# Mutating an antibody Fv against the molybdopterin synthase sulfur carrier subunit

The binder covered a patch of β-strands on the bacterial molybdopterin synthase sulfur carrier subunit, together with neighbouring loops, the edge of a helix and part of the C-terminal tail. This surface mixed aromatic and aliphatic side chains with charges of both signs.

Target sequence: MWVKVKFFASLRELMNRADARVELPEGGSVEDVWLAASDGREKPANVLAAVNMEYVDFSAPVRDGDEVAFFPPVTGG

Starting Fv: VH: EVKLQESGGGLVQPGGSLKLSCATSGFTFGDYTMYWVRQTPEKRLEWVAYIWPYGLGDYYPDTVKGRFTISRDNAKNTLYLQMSRLKSEDTAMYYCAREELGYGLDYWGQGTTVTVSS VL: DIVLTQSPSSLSASLGDTITITCHASQNVGSFLSWYQQKPGNIPKLLIYKASNLYTGVPSRFSGSGSGTGFTLTISSLQPEDIATYYCQQLKSRSKTFGGGTKLEIK

Backbone model:
Amino acid sequence: MWVKVKFFASLRELMNRADARVELPEGGSVEDVWLAASDGREKPANVLAAVNMEYVDFSAPVRDGDEVAFFPPVTGG
Amino acid sequence: EVKLQESGGGLVQPGGSLKLSCATSGFTFGDYTMYWVRQTPEKRLEWVAYIWPYGLGDYYPDTVKGRFTISRDNAKNTLYLQMSRLKSEDTAMYYCAREELGYGLDYWGQGTTVTVSS
Amino acid sequence: DIVLTQSPSSLSASLGDTITITCHASQNVGSFLSWYQQKPGNIPKLLIYKASNLYTGVPSRFSGSGSGTGFTLTISSLQPEDIATYYCQQLKSRSKTFGGGTKLEIK
């Protein structure tokens, strides 16, 4: 399956890219998408995720054609 | 320091139009999801639109869908709400707000009042 | 849309009391729930994010708990400045609905 990935804010700098397209076996999770899109980079603490504009946990399933967004941890105001 | 300031509210007749603006400063505007939230005379809070950064989309409740349009101008650090076919139930204080991604709305403007009355 | 039901709609309590306010979601929102305080005449301010985390500058007498469909805001050692209306909001779904509010008065 193919999944479209978007990185927000400071994650764009960390990943040296704004977006990616990743191919995964069916039955993958958001965590699998992170590993594929980050080339196995350790996830920073408190990174958030969304699938098709809906916030989800990293255990959430993804499907072919989904758009997955990743958001950096907040430093607090 | 983060600042949000709304403008463009006023008194309009039913069926009329208004365009609200929200001038922002003190943060990288283009990286944030931005909202319009209204507070009714009964003190209910209602989200009326939000817009994701990077061209990722916008969303509306059914109560305003087709009548309201949110937009952003990242070069001017300004958020807009175009309101059309206004109804008396649209009477409210309209706030501009920033979503700290997944955390909720951490900065709010002072609001601008919209009154729809014949 | 996910409906958030707050209880009670209003509450009167004494200085020094501990009070709880509940927010029930009609569907599972995970931990994507925030709490706001709006003092009379003021704009709303974020208190709690991700169900249980205090926003910067919020006194530790405020706490949040819950996940899924049931959430609680607790205020201990009530102070005069806690007179406000409290709102919950879910951010899980594309519809970012708010609760109806709980008005707190201190007698």
């Amino acid at each position: 399956m193919w999944v479209k990935v978007k990185f927000f804010a400071s994650l764009r700098e960390l990943m040296n890219r704004a977006d990616a397209r990743v191919e995964l076996p069916e039955g993958g999770s958001v965590e699998d998408v992170w590993l594929a899109a980050s080339d196995g980079r350790e996830k920073p603490a408190n990174v958030l995720a969304a699938v098709n504009m809906e916030y989800v946990d990293f255990s959430a399933p993804v499907r072919d054609g989904d758009e997955v967004a990743f958001f950096p941890p907040v430093t607090g105001g | 320091e983060v600042k949000l300031q709304e403008s463009g509210g006023g008194l309009v007749q039913p069926g009329g139009s208004l365009k609200l603006s929200c001038a922002t400063s003190g943060f990288t505007f283009g990286d944030y999801t931005m909202y319009w939230v209204r507070q009714t005379p009964e003190k209910r809070l209602e989200w009326v639109a939000y817009i994701w950064p990077y061209g990722l989309g916008d969303y509306y409740p059914d109560t305003v869908k087709g009548r309201f349009t949110i937009s952003r101008d990242n070069a001017k650090n300004t958020l807009y709400l175009q309101m059309s076919r206004l109804k008396s139930e649209d009477t409210a204080m309209y706030y501009c707000a920033r979503e700290e991604l997944g955390y909720g709305l951490d900065y709010w403007g002072q609001g601008t009042t919209v009154t729809v009355s014949s | 849309d996910i409906v958030l039901t707050q209880s009670p709609s209003s509450l009167s309590a004494s200085l020094g009391d501990t009070i709880t306010i509940t927010c029930h979601a009609s569907q599972n929102v995970g931990s994507f729930l925030s709490w706001y305080q709006q003092k009379p005449g003021n704009i709303p301010k974020l208190l709690i994010y991700k169900a249980s985390n205090l926003y910067t500058g919020v006194p530790s007498r405020f706490s949040g708990s819950g996940s899924g469909t049931g959430f609680t805001l607790t205020i201990s050692s009530l102070q005069p400045e806690d007179i406000a209306t409290y709102y919950c909001q879910q951010l899980k779904s594309r519809s970012k609905t708010f609760g109806g509010g709980t008005k707190l008065e201190i007698k």

All structures and binding outcomes were predicted from models of the complex, and none was measured. Binder residues carry HC (heavy chain) or LC (light chain) and are numbered sequentially along each chain, while residues without a prefix belong to the target. Each variant was made from the running best, initially the starting Fv.

Variant 1. The predicted consequence of HC Leu101Ile, HC Tyr103Arg and LC Phe32Arg was greatly weakened binding. In CDR-H3, HC Leu101 had rested against Phe8 and Phe71, and HC Tyr103 against Val74. In CDR-L1, LC Phe32 had met Tyr55 and Val56. The variant could not be placed reliably on the target, so its contacts were unknown. Disturbing three nonpolar contact points at once may have been too much, and the starting Fv was retained.

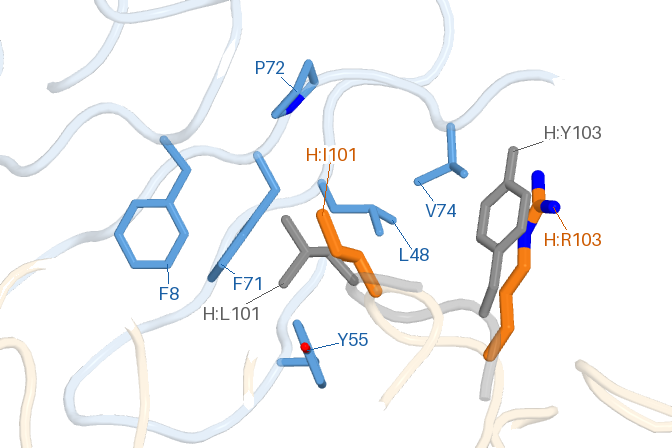
HC Leu101Ile and HC Tyr103Arg near Phe8, Phe71 and Val74, with old side chains in gray, new ones in orange and target residues in blue. These views use one predicted model apiece and draw its polar contacts as dashes; only those that persist from model to model count as bonds in the text.

Variant 2. In a word, the prediction for HC Tyr54Asp was better, and by a wide margin. This CDR-H2 tyrosine had lain against Phe8 and Arg12 and hydrogen-bonded to the backbone of Ala9. Aspartate kept the Phe8 contact and formed a salt bridge with Lys6. HC Trp52 also gained contact with Lys6 and Ala69, and HC Tyr50 with Met53, although HC Leu56 and LC Phe32 lost some packing. A small acid probably suited the nearby lysine and let the loop settle differently. This variant became the running best.

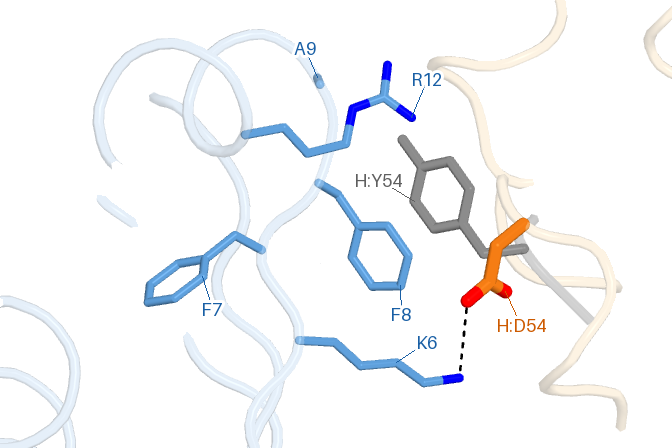
HC Tyr54Asp with Lys6, Phe8, Ala9 and Arg12.

Variant 3. Binding after HC Asp31Thr, HC Pro53Leu and HC Leu56Gln was predicted to be much weaker. HC Asp31 in CDR-H1 had touched Ala9 and paired with Arg12, whereas threonine made no lasting contact. In CDR-H2, HC Leu53 reached Phe71 as well as Phe8, and HC Gln56 hydrogen-bonded to Lys6, but HC Trp52 lost that lysine. The missing salt bridge was a plausible cause, though it was not isolated, and all three mutations were dropped.

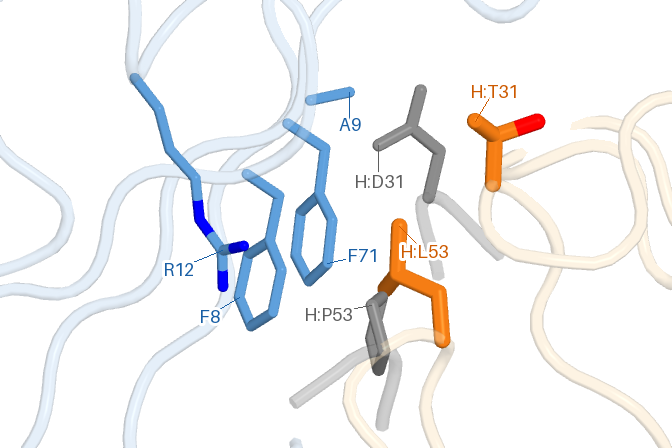
HC Pro53Leu and HC Asp31Thr with Phe8, Ala9, Arg12 and Phe71.

Variant 4. LC Leu91Tyr resulted in weakened predicted binding. Both side chains at this CDR-L3 position lay against Tyr55, so the larger ring found no new partner, and the adjacent LC Lys92 lost its packing on the same residue. There may have been too little room for another ring beside Tyr55. Leucine stayed.

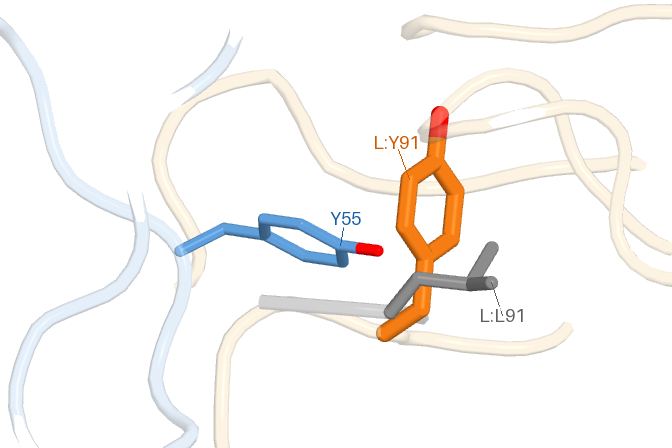
LC Leu91Tyr beside Tyr55.

Variant 5. The one-word verdict on HC Leu101Val, as modelled, was better. In the running best, this CDR-H3 leucine had touched Phe71 and Pro72. Valine held on to Phe71 and exchanged Pro72 for Leu48 and Tyr55, suggesting that a shorter, branched side chain fitted this hydrophobic cluster more snugly. The mutation was carried forward.

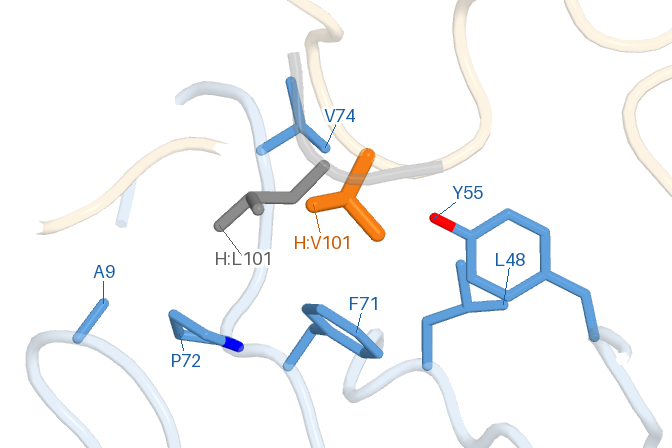
HC Leu101Val among Leu48, Tyr55, Phe71 and Pro72.

Variant 6. After HC Gly57Val, HC Tyr59Arg and LC Arg94Leu, computed binding was far weaker. The two CDR-H2 positions had only grazed Met53 and now pressed against it, while LC Leu94 in CDR-L3 kept Met53 and added Glu54. However, HC Tyr50 lost Met53, and HC Trp52 lost Lys6 and Glu67. Crowding around the methionine may have displaced more useful contacts. The running best was unchanged.

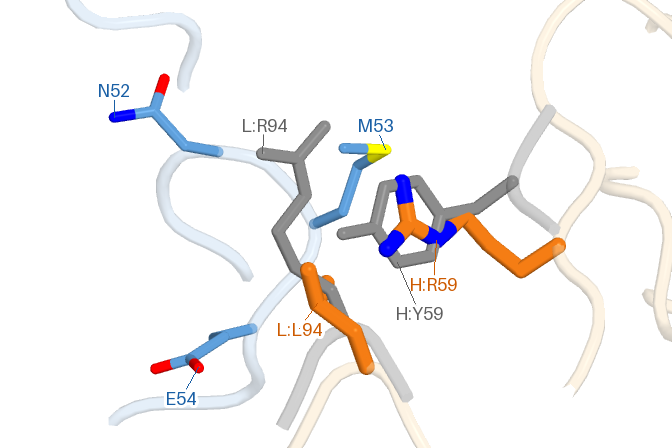
LC Arg94Leu and HC Tyr59Arg with Asn52, Met53 and Glu54.

Variant 7. The expected consequence of HC Glu100Met, HC Tyr103Phe and LC Arg94His was a large loss of binding. In CDR-H3, HC position 100 shifted its contact from Val74 to Thr75, and neither ring at HC position 103 engaged the target consistently. LC His94 kept Met53, added Glu54 and hydrogen-bonded to the backbone of Asn52. These contacts did not explain the loss, and the variant was set aside.

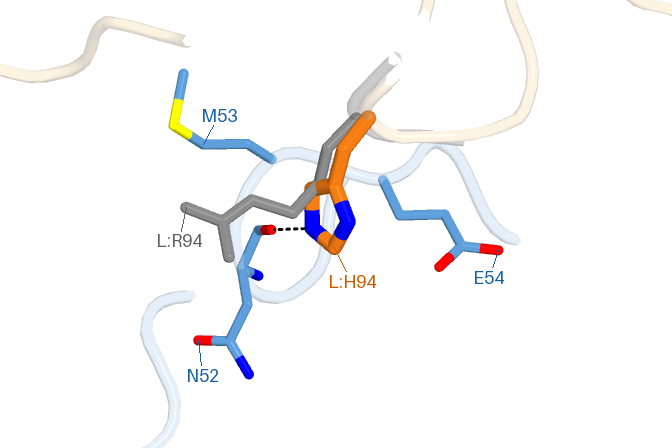
LC Arg94His with Asn52, Met53 and Glu54.

Variant 8. Put in a word, the predicted effect of HC Glu100Leu was neutral. Glutamate and leucine both leaned on Val74 in the target's tail, and HC Val101 now reached that residue too. This CDR-H3 position apparently had little need of its charge. With no clear gain, the running best kept glutamate.

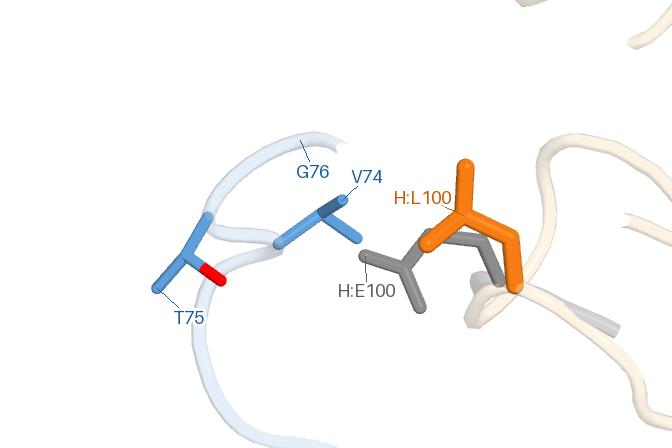
HC Glu100Leu beside Val74, Thr75 and Gly76.

Variant 9. Modelled binding after HC Gly30Trp, HC Trp52Ala and LC Phe32Met was much weaker. HC Trp52 in CDR-H2 had spanned Lys6, Phe8, Met53, Glu67, Ala69 and Phe71, and alanine maintained none of these contacts. HC Trp30 settled against Arg12, while LC Met32 kept Tyr55 but lost Leu48. Removing the broad indole ring from the strands was the likeliest cause, although it was not tested alone. None of the mutations was kept.

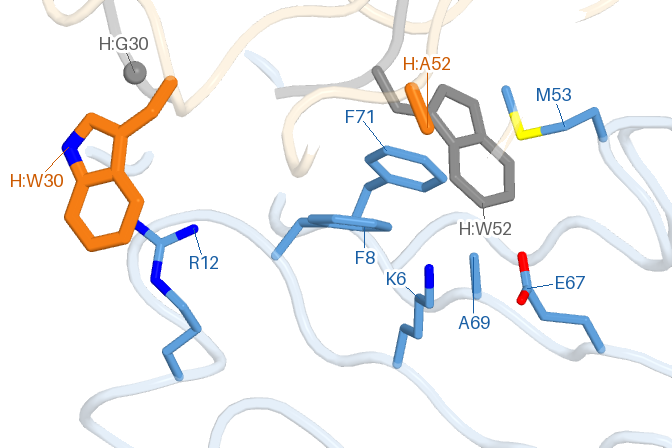
HC Trp52Ala and HC Gly30Trp with Lys6, Phe8, Arg12, Met53 and Phe71.

Variant 10. HC Gly30Thr left predicted binding roughly preserved. Glycine and threonine both merely brushed Arg12, so this CDR-H1 position seemed too peripheral for a small side chain to matter. Glycine was retained.

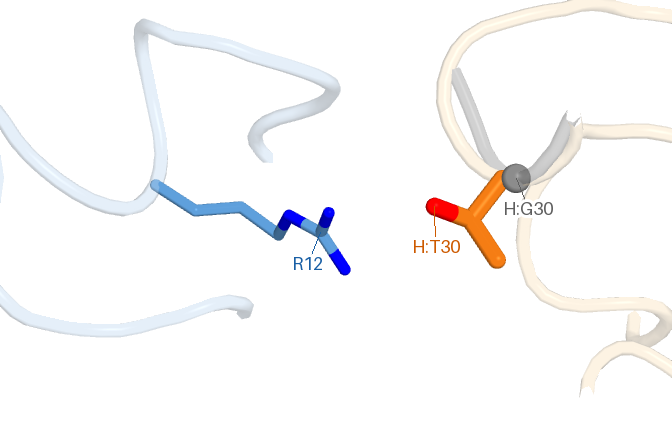
HC Gly30Thr near Arg12.

Variant 11. Summed up briefly, the prediction for HC Pro53Leu, HC Asp58Phe and LC Lys96Phe was far worse. In CDR-H2, HC Pro53 had sat against Phe8 and HC Asp58 had skimmed Met53. LC Lys96 in CDR-L3 had lightly touched Met53 and Tyr55. No dependable arrangement of the new complex emerged, so contacts could not explain the result. Losing the proline or adding two bulky rings might have distorted the loops. The running best stood.

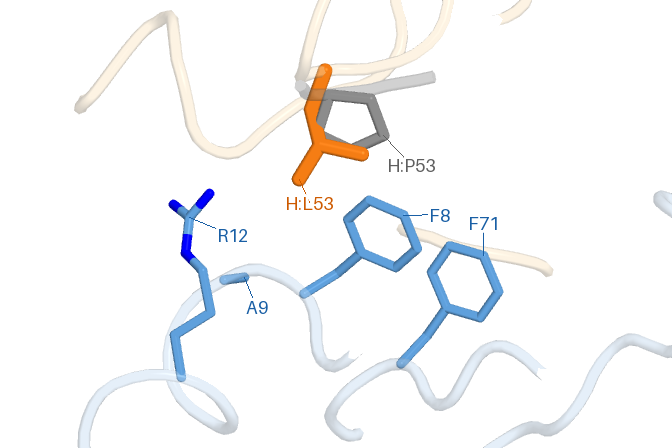
HC Pro53Leu with Phe8, Ala9, Arg12 and Phe71.

Variant 12. Binding after HC Asp54Tyr, a return to the starting residue, was computed to be much weaker. Tyrosine lay against Arg12 and gave up both Phe8 and the salt bridge to Lys6. HC Asp31 also lost its bridge to Arg12, and HC Trp52 lost Lys6 and Glu67. Together with variant 2, this suggested that aspartate supported the surrounding contacts as well as making its own, and it remained in place.

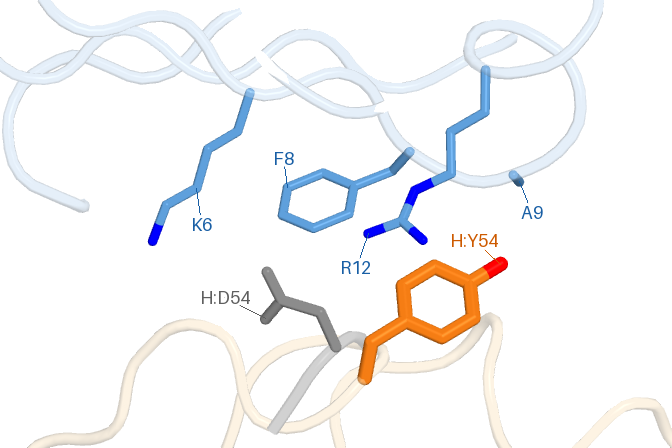
HC Asp54Tyr with Lys6, Phe8, Ala9 and Arg12.

Variant 13. The modelled consequence of HC Leu56Asp, HC Glu100Leu and HC Tyr103Arg was strengthened binding. HC Leu56 in CDR-H2 had scarcely reached Lys6, whereas aspartate formed salt bridges with Lys4 and Lys6 and a hydrogen bond from its backbone to Lys6. HC Leu100 kept the Val74 contact, and HC Arg103, like the tyrosine before it, had no stable partner. Since HC Glu100Leu alone had been neutral, the new charge pairing was the most plausible source of the gain, though it was not isolated. All three mutations entered the running best.

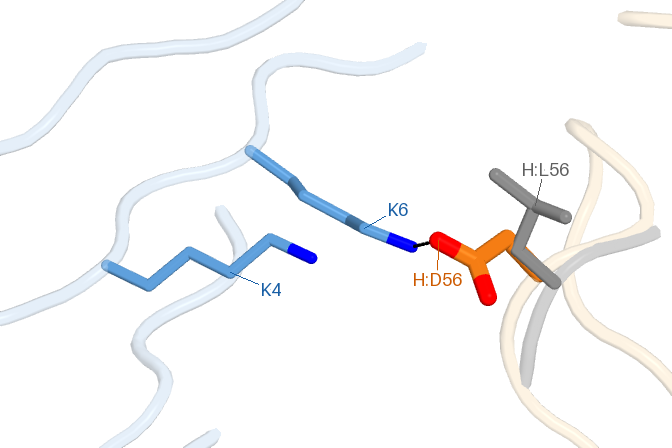
HC Leu56Asp with Lys4 and Lys6.

Variant 14. In a word, HC Pro53Asp was predicted to be worse, and greatly so. Aspartate kept the proline's contact with Phe8 and added a salt bridge to Arg12 and a hydrogen bond to the backbone of Ala9. Yet packing was lost along CDR-H2: HC Trp52 on Phe71, HC Asp54 on Phe8 and HC Asp56 on Lys6. Proline probably held the loop in a shape that served its neighbours, a reading consistent with both variants that had leucine here. Proline was kept.

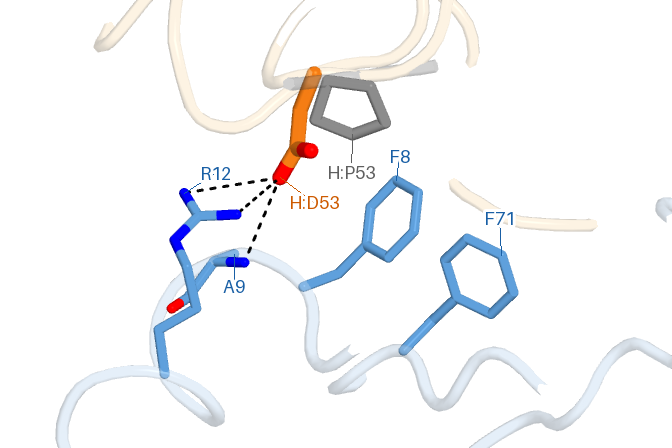
HC Pro53Asp with Phe8, Ala9, Arg12 and Phe71.

Variant 15. Binding after LC Arg94Leu alone was expected to be far weaker. Both side chains touched Met53 from CDR-L3, so the local contact did not account for the difference. Elsewhere, HC Trp52 lost Glu67, HC Tyr59 lost Met53, and HC Asp56 lost its bridge to Lys4. Arginine may have helped position CDR-H2 indirectly, and its removal could also have contributed to the outcomes of variants 6 and 7. The mutation was rejected.

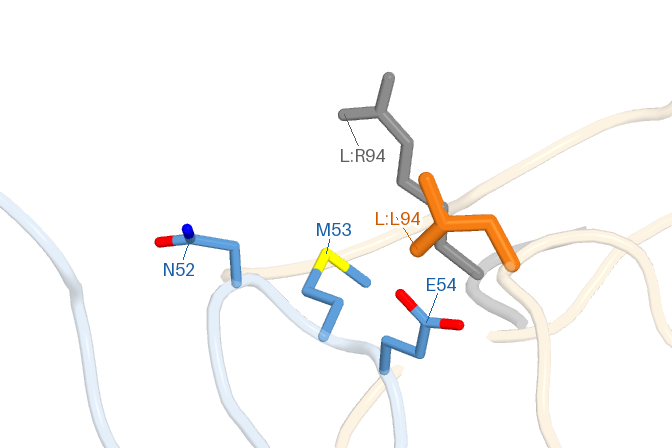
LC Arg94Leu with Asn52, Met53 and Glu54.

The best design overall was variant 13, with a confidently modelled interface and much better predicted binding than the starting Fv. It carried HC Tyr54Asp, HC Leu56Asp, HC Glu100Leu, HC Leu101Val and HC Tyr103Arg, and its light chain was unchanged.

Final Fv: VH: EVKLQESGGGLVQPGGSLKLSCATSGFTFGDYTMYWVRQTPEKRLEWVAYIWPDGDGDYYPDTVKGRFTISRDNAKNTLYLQMSRLKSEDTAMYYCARELVGRGLDYWGQGTTVTVSS VL: DIVLTQSPSSLSASLGDTITITCHASQNVGSFLSWYQQKPGNIPKLLIYKASNLYTGVPSRFSGSGSGTGFTLTISSLQPEDIATYYCQQLKSRSKTFGGGTKLEIK

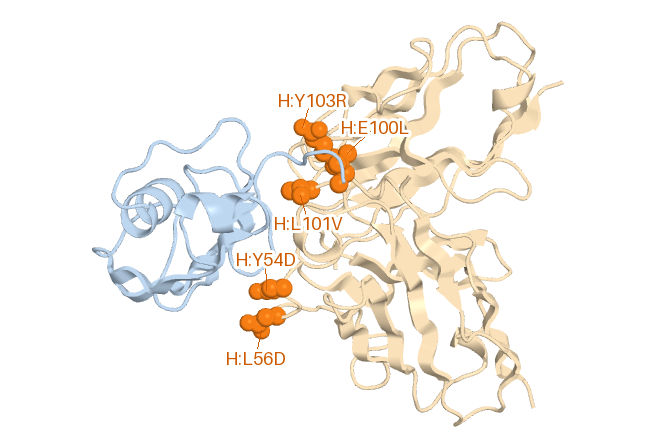
The final complex, with the target in pale blue, the binder in pale orange and side chains that differ from the start as orange spheres.

The predictions favored a binder that met the target's basic residues with acids and covered its hydrophobic patch with closely fitting side chains. HC Asp54 and HC Asp56 faced Lys6, the latter also reaching Lys4, and HC Asp31 faced Arg12. Of these, HC Asp54 had the most direct support. The hydrophobic patch suited a broad aromatic at HC Trp52, a rigid HC Pro53 beside Phe8 and a compact HC Val101 against Leu48, Phe71 and Val74. Tyr55 was held by LC Phe32 and LC Leu91, with hydrogen bonds from HC Glu99 and LC Lys92. Threonine was tolerated at HC position 30, as was either glutamate or leucine at HC position 100.

The predictions disfavored tyrosine at HC position 54 or LC position 91, and every variant that replaced HC Trp52, HC Pro53 or LC Arg94. Extra contacts at a mutated residue tended not to pay when the rest of CDR-H2 lost its fit against the strands.